# Fitting a nanobody to an IrrE N-terminal-like domain

How does a binder satisfy a surface where acidic side chains and histidines sit close to methionine, isoleucine and aromatic rings? Burying a greasy patch usually pays, while burying a charge without a partner is costly. This site, on an IrrE N-terminal-like domain-containing protein from Bacteroidota, poses both problems together.

The target sequence: MDENTFHTILNFLGEIGIKVVLSPLNEPTFLPGLKIQDGGLIIDTDKLSYPGDILHEAGHIAVTGIDTRPLLNEELIKNDHSSGGKEMAAIAWSYAACKYLNIDPVHVFHADGYKGAADNILENFNAGRYFGVPLLAYYGMTNDATTHKTPDNQYITYPGMKHWLSQID

The starting nanobody: EVQLVESGGGLVQPGGSLRLSCAASGRTSDDLFMGWFRQAPGQEREFVALIIIGFGVPDYSDSAKGRFTISRDNAKNTVYLQMNSLKPEDTGVYFCAAFDASRGSSFYWGQGTQVTVSS

In silico complex, binder last:
Amino acid sequence: MDENTFHTILNFLGEIGIKVVLSPLNEPTFLPGLKIQDGGLIIDTDKLSYPGDILHEAGHIAVTGIDTRPLLNEELIKNDHSSGGKEMAAIAWSYAACKYLNIDPVHVFHADGYKGAADNILENFNAGRYFGVPLLAYYGMTNDATTHKTPDNQYITYPGMKHWLSQID
Amino acid sequence: EVQLVESGGGLVQPGGSLRLSCAASGRTSDDLFMGWFRQAPGQEREFVALIIIGFGVPDYSDSAKGRFTISRDNAKNTVYLQMNSLKPEDTGVYFCAAFDASRGSSFYWGQGTQVTVSS
């Protein structure tokens, strides 16, 4: 695991207000070495395989509404995504984070992820063929250039982000 | 697991229209994304359109906007891609895709249906 990438990601999460706790995880987790609890992220560095998985999990926290986010845990994510495309928004969010941090997105969209679809997701996003952006825009986090008639240079559009956390309830 | 059955491909002249269908069966949920990617020979599978089954908000690539419409039939758990004003550049195999939105989930792919736009 690239320690520079890991520390860059952790500093970013701290700056945007996502709590991180480094602690052993003795129970099986959905992703190796990562658990969402109380609106934050618990990281077991001995079990973490891909530092980019931190950004993906942070994306789920980030797109969660203001009232629910401090309570977010593994069970709430599982139940909450039945109401909309939170996973698709988290994909778009994590890509934008990689661009902002100058991290190769392959750290998030790696070969062991997305049942072999990670390369295709990355190829499309790198070519400017995004998906999930309308949800981020709905959450008040960015603007979707495809819904504006004449984009303004001072008007932040995806993959630029106005806010890294959801602005709605 | 999700199983995808797609249809509607064919040969059409430039300017013509086709309607693709994809029916999902097996484990389906409100957060299942369904949509279409396409692949020309020697090219990557290119995103065309996606729709969230439960939410109903469409998401289009730049090449699809204004010409293609994705829609759904909740009763049949089926999504459609209406393709109008077809161009030779739209030629390719169109794959139905479904994305089960639990964290770290993968795309499910159909077998593809050929669309050929040629005079």
């Amino acid at each position: 695991m690239d320690e520079n990438t890991f520390h860059t990601i952790l500093n970013f999460l701290g700056e945007i207000g996502i709590k991180v706790v480094l602690s052993p995880l003795n129970e099986p987790t959905f992703l190796p070495g990562l658990k969402i609890q109380d609106g934050g992220l618990i990281i077991d560095t001995d079990k973490l395989s891909y530092p980019g998985d931190i950004l993906h999990e942070a994306g789920h926290i980030a797109v969660t509404g203001i009232d629910t986010r401090p309570l977010l845990n593994e069970e709430l994510i599982k139940n909450d995504h039945s109401s909309g495309g939170k996973e698709m928004a988290a994909i778009a969010w994590s890509y934008a984070a990689c661009k902002y941090l100058n991290i190769d997105p392959v750290h998030v969209f790696h070969a062991d992820g997305y049942k072999g679809a990670a390369d295709n997701i990355l190829e499309n996003f790198n070519a400017g063929r995004y998906f999930g952006v309308p949800l981020l825009a709905y959450y008040g986090m960015t603007n979707d250039a495809t819904t504006h008639k004449t984009p303004d240079n001072q008007y932040i559009t995806y993959p630029g982000m106005k806010h890294w956390l959801s602005q709605i309830d | 697991e999700v199983q995808l059955v797609e249809s509607g491909g064919g040969l059409v002249q430039p300017g013509g229209s086709l309607r693709l269908s994809c029916a999902a069966s097996g484990r389906t949920s409100d957060d299942l994304f369904m949509g279409w990617f396409r692949q020309a020979p020697g090219q990557e599978r290119e995103f065309v359109a996606l729709i969230i089954i439960g939410f109903g908000v469409p998401d289009y690539s730049d090449s699809a906007k204004g010409r293609f419409t994705i829609s759904r039939d909740n009763a049949k758990n089926t999504v459609y891609l209406q393709m109008n004003s077809l161009k030779p550049e739209d030629t390719g195999v169109y794959f139905c895709a479904a994305f089960d939105a639990s964290r770290g989930s993968s795309f499910y792919w159909g077998q593809g249906t050929q669309v050929t736009v040629s005079s």

Every structure and binding effect here is predicted by computer, and none is measured. Numbering runs sequentially along each chain, without an antibody scheme. Substituted positions always belong to the binder, and the residues they touch belong to the target. The starting nanobody is the initial running best.

## CDR3 against the target's loops

In CDR3, the third binding loop, F99 rests on target E87, I91 and Y114, while S106 hydrogen-bonds to the backbone of Y114 and K115. If we change F to H at position 99 and S to R at position 106, does predicted binding suffer? Yes, severely, and no reliable bound arrangement emerges. A more polar ring near I91 and a positive charge near K115 are both plausible culprits.

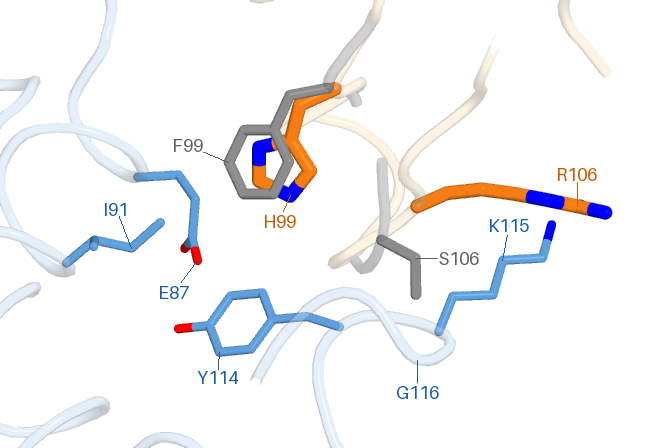
F to H at 99 and S to R at 106 on the earlier pose, near E87, I91, Y114 and K115, with old side chains gray, new ones orange and target residues blue. In every panel, a dashed line is a polar contact in that particular model; only those that persist from model to model count as bonds in the text.

Binder F107 lies against A117, I121 and F131, and Y108 just grazes K115. Does F to L at position 107, with Y to K at position 108, bring stronger predicted binding? No, it weakens greatly, and the model cannot place the binder with confidence. The lysine might repel K115, but this pair cannot tell us which substitution matters.

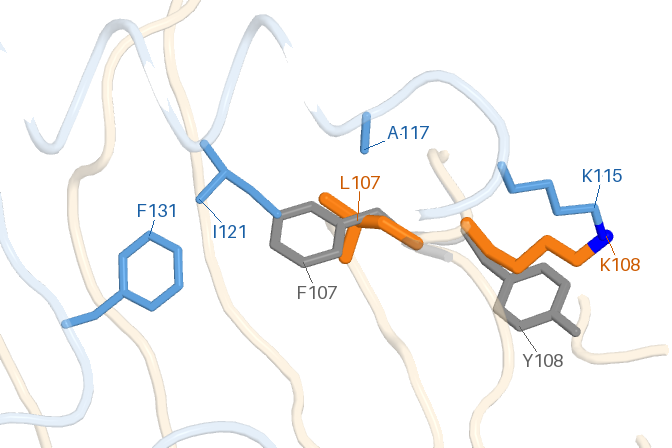
F to L at 107 and Y to K at 108 on the earlier pose, with K115, A117, I121 and F131.

Binder A101 only brushes H81. Does A to R at position 101 improve binding, or is it a liability? It is predicted to be a major liability, leaving no dependable pose. Perhaps there is too little room for so long a side chain.

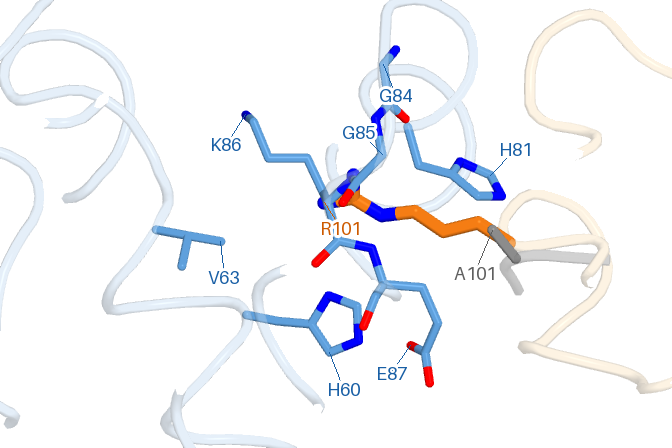
A to R at 101 on the earlier pose, among H60, H81, K86 and E87.

Binder S105 makes only glancing contact with Y114. Is S to R at position 105 likely to hurt the interaction? No, it is predicted to help, and this candidate becomes the running best. R105 forms a salt bridge with D53, lies against L31, H56 and Y114, and makes a backbone hydrogen bond with Y114, a residue that binder S106 now releases. Arginine probably suits this spot because it can run along nonpolar surface and deliver its charge to an acid.

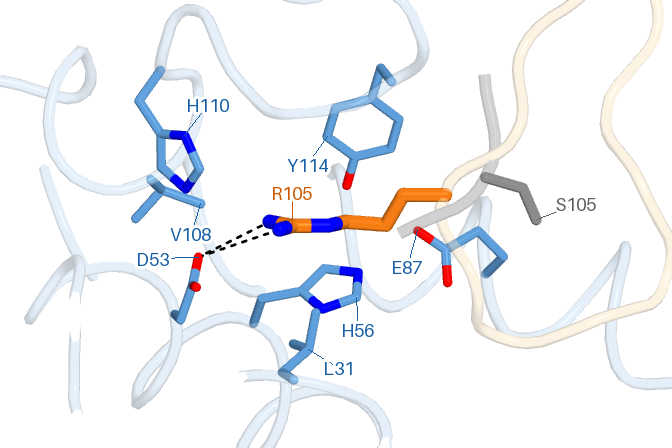
S to R at 105, with L31, D53, H56 and Y114.

## Packing across the binding loops

In CDR1, D31 touches target H81 and F33 touches M88, while in CDR3, F107 now meets Y114, A117 and I121. Would predicted binding suffer with D to T at position 31, F to Y at position 33 and F to M at position 107? Yes, heavily, with no trustworthy pose. Losing a charge, adding a hydroxyl and trading a ring for a flexible chain could each contribute.

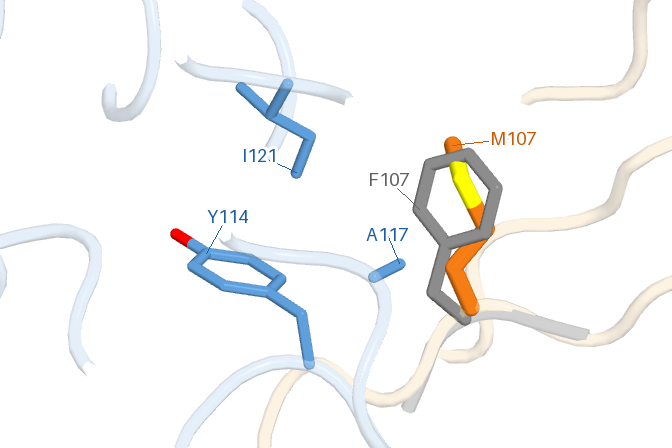
F to M at 107 on the earlier pose, beside Y114, A117 and I121.

Binder R103 forms salt bridges with E57 and E74 and lies against F30, H60 and I77, while R105 pairs with D53. Do R to W at position 103 and R to Y at position 105 strengthen computed binding? No, it falls sharply, and the placement becomes uncertain. Aromatic rings cannot balance the charge on those acids, which is a likely explanation.

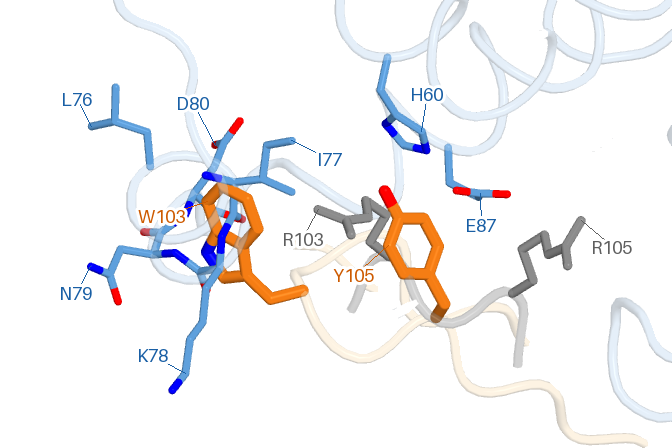
R to W at 103 and R to Y at 105 on the earlier pose, near H60, I77 and E87.

In CDR2, I52 contacts G85, M88 and L135, and F107 still covers Y114, A117 and I121. Are I to G at position 52 and F to G at position 107 an improvement or a liability? They are a serious predicted liability, with no convincing complex. Glycine has no side chain, so it probably leaves hollows and loosens both loops.

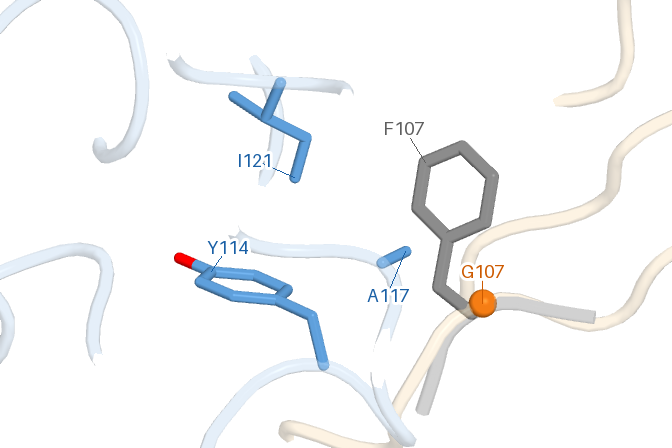
F to G at 107 on the earlier pose, facing Y114, A117 and I121.

Is I to V at position 52 alone, against the same G85, M88 and L135, likely to hurt? Yes, predicted binding drops steeply, again without a reliable pose. Valine is just one carbon smaller, so the fit may depend on isoleucine's full reach, though the contacts hardly explain so large an effect.

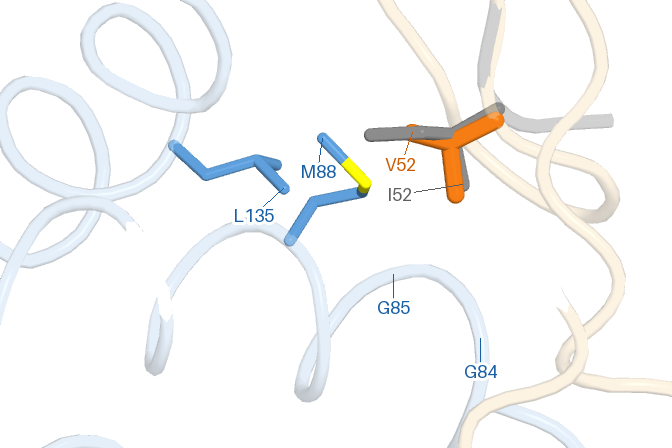
I to V at 52 on the earlier pose, with G84, G85, M88 and L135.

## The length of CDR3 and its neighbors

With R105 in place, the backbone of binder A101 hydrogen-bonds to S83. If we make A to R at position 101 in this setting, does predicted binding suffer? Yes, greatly. R101 gains a salt bridge with E87, a hydrogen bond to H60 and contact with F30, but the pose shifts. Binder R103 loses F30, F37 loses F131, and E1 loses a salt bridge to K115. The arginine seems to fit only by displacing the binder, so attractive new contacts can mislead us.

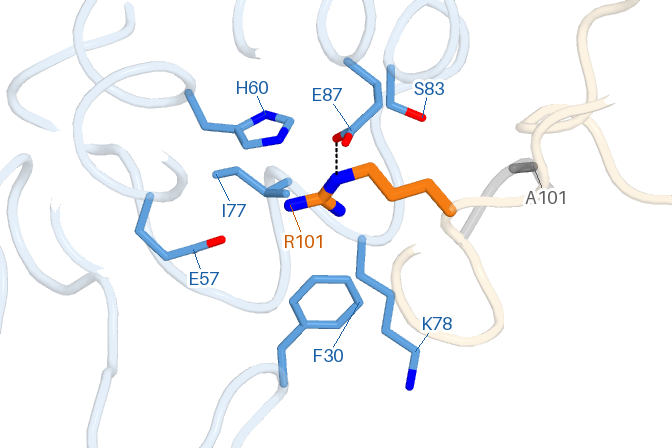
A to R at 101, with the old binder laid onto the new pose, near F30, H60, S83 and E87.

Binder V57 skims P134, and S106 rests on K115. Do V to I at position 57 and S to H at position 106 bring stronger binding? Yes, the prediction improves, and both pass into the running best. I57 merely grazes L135, and H106 keeps the K115 contact. Elsewhere, binder F107 gains a backbone hydrogen bond with K115 and W109 gains one to the G116 backbone, while a few other contacts lapse. CDR3 may be better seated, but neither substitution can claim the credit alone.

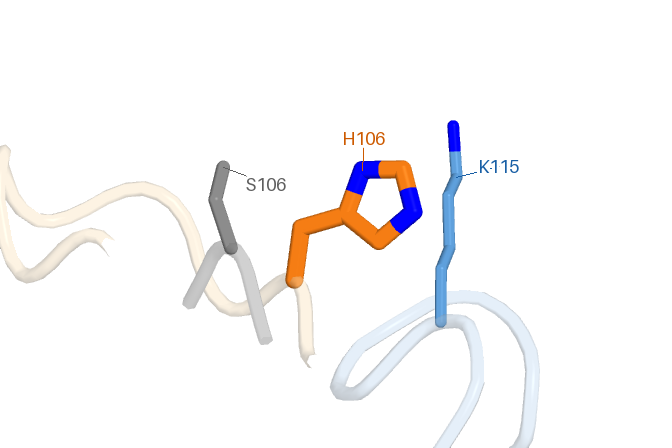
S to H at 106, beside K115.

Binder F99 now lies on E87 and M88. Is F to L at position 99 an improvement or a liability? Neither: predicted binding is about the same, and the running best keeps F99. Leucine touches the same residues, and R105 gains hydrogen bonds with H110 and Y114 as those from F107 and W109 disappear. A bulky nonpolar side chain apparently suffices here.

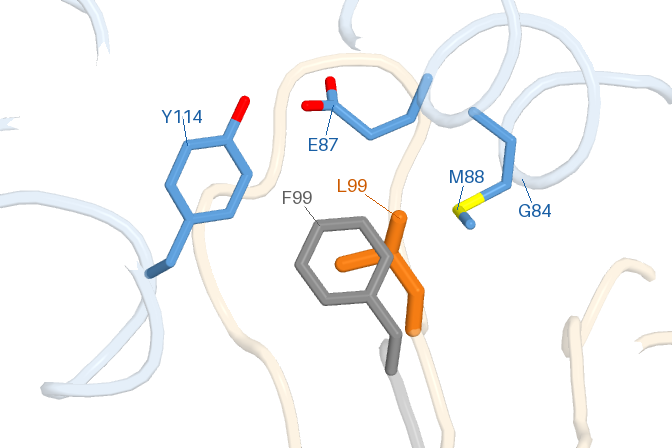
F to L at 99, with G84, E87, M88 and Y114.

Binder I53 has no lasting target contact, while F107 covers A117 and I121 and bonds to the K115 backbone. Are I to P at position 53 and F to M at position 107 likely to hurt? Yes, the model predicts a large loss and finds no secure pose. Proline may distort CDR2, or methionine may fit poorly. Neither is tested alone.

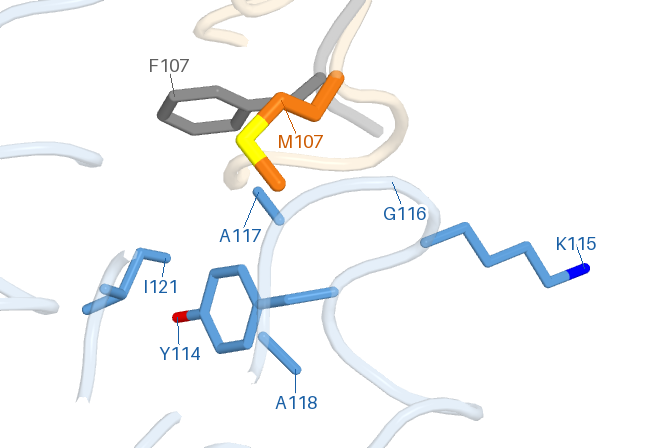
F to M at 107 on the earlier pose, near K115, A117 and I121.

Binder R105 pairs with D53, hydrogen-bonds to the G113 and K115 backbones, and touches L31, H56, E87 and Y114. Would predicted binding suffer with R to L at position 105? Yes, badly. Leucine lies against F30, E87 and Y114 without any of those polar bonds, and the hydrogen bonds from binder F107 and W109 vanish too. The arginine probably anchors this whole stretch.

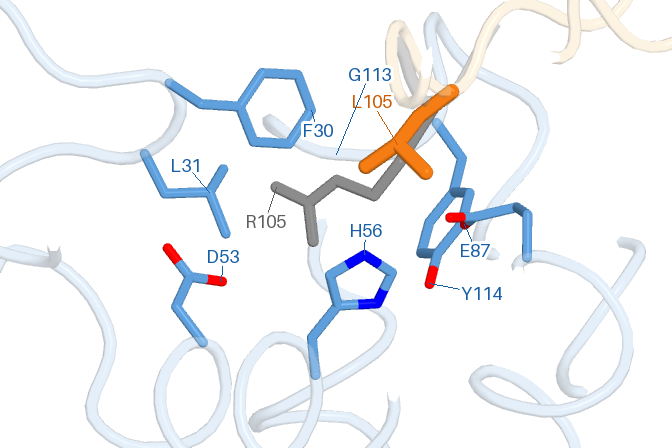
R to L at 105, with F30, D53, E87 and Y114.

## Around target M88 and Y114

Binder F33 touches M88, H106 touches K115, and F107 holds A117, I121 and the K115 backbone. Do F to I at position 33, H to D at position 106 and F to L at position 107 bring stronger binding? Yes, stronger binding is predicted, and all three join the running best.

I33 reaches G84 and G85 as well as M88, and L107 covers Y114, A117 and I121. Binder F99 leaves E87 for I91, Y114 and F131, suggesting that the smaller side chains let the nonpolar core repack. D106 may complement the charge of K115, although no salt bridge appears. Leucine at 107 is evidently acceptable in this company, despite its earlier showing alongside K108.

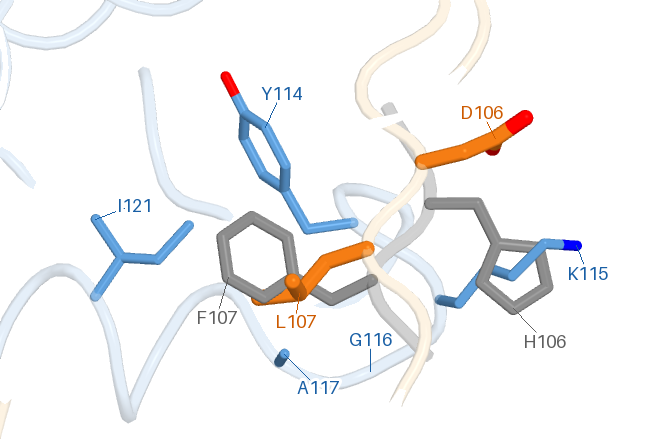
H to D at 106 and F to L at 107, with Y114, K115, A117 and I121.

With I33 lying on G84, G85 and M88, is I to F at position 33 an improvement or a liability? It is a predicted liability, so isoleucine stays. The ring keeps only M88, and binder W109 loses A117. This reversal isolates position 33, where the compact branched side chain probably nestles better against the glycines of the target's helix.

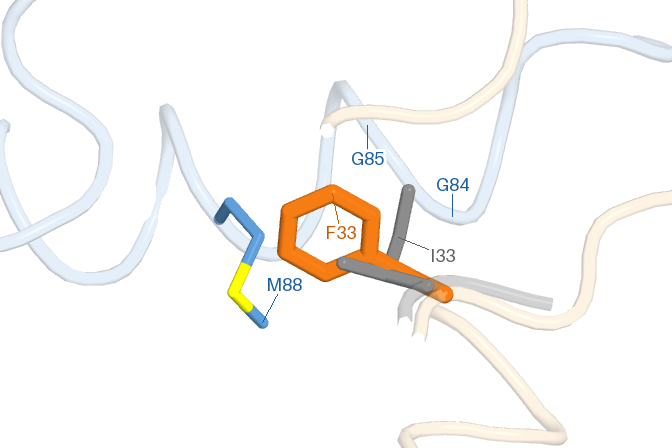
I to F at 33, against G84, G85 and M88.

Binder R105 now pairs with D53, hydrogen-bonds to H110 and the Y114 backbone, and touches L31 and H56. Is R to F at position 105 likely to hurt? Yes, predicted binding is far weaker. The ring settles on E87, M88, I91 and Y114, while binder F99 loses Y114 and F131. Like leucine, phenylalanine leaves D53 without its partner, and it may also crowd F99.

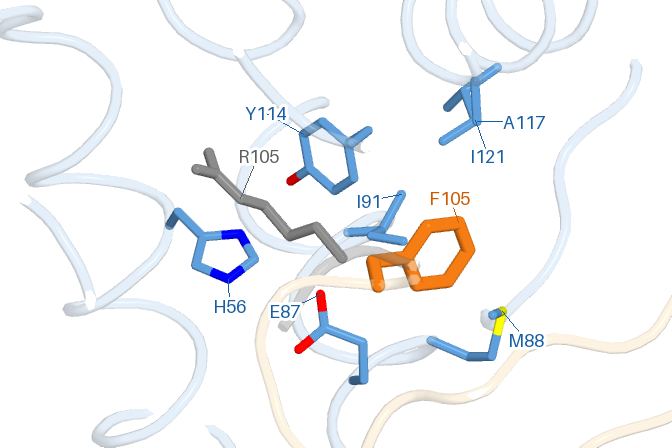
R to F at 105, among E87, M88, I91 and Y114.

## What this target wants

The best design overall carries I33, I57, R105, D106 and L107. It is predicted to bind far better than the starting nanobody, with a confidently modelled interface.

Its sequence: EVQLVESGGGLVQPGGSLRLSCAASGRTSDDLIMGWFRQAPGQEREFVALIIIGFGIPDYSDSAKGRFTISRDNAKNTVYLQMNSLKPEDTGVYFCAAFDASRGRDLYWGQGTQVTVSS

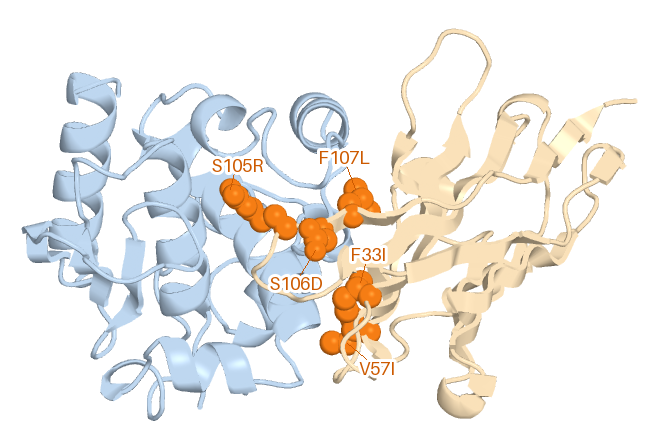
The final complex, with the target pale blue, the binder pale orange and side chains that differ from the start as orange spheres.

The predictions favor arginines that reach the target's acids: binder R105 to D53, and R103 to E57 and E74. The evidence is firmest at 105, where serine, leucine and phenylalanine all fare worse. They also favor closely fitted nonpolar side chains: isoleucine at 33 and 52 against the helix bearing G85, phenylalanine at 99 (or leucine, in the one setting tried), and leucine at 107 against Y114, A117 and I121. Aspartate at 106 sits acceptably beside target K115, though its own contribution is unknown.

Other modelled contacts go untested. Binder F37, F47, L50 and D59 gather around target F131, F55 covers L135, Y138 and Y139, and E44 pairs with R129.

The predictions argue against arginine at 101, a shorter side chain at 52 and a nonpolar replacement at 105. Positive charges near target K115 and methionine or glycine at 107 also look risky, though they appear only in combinations.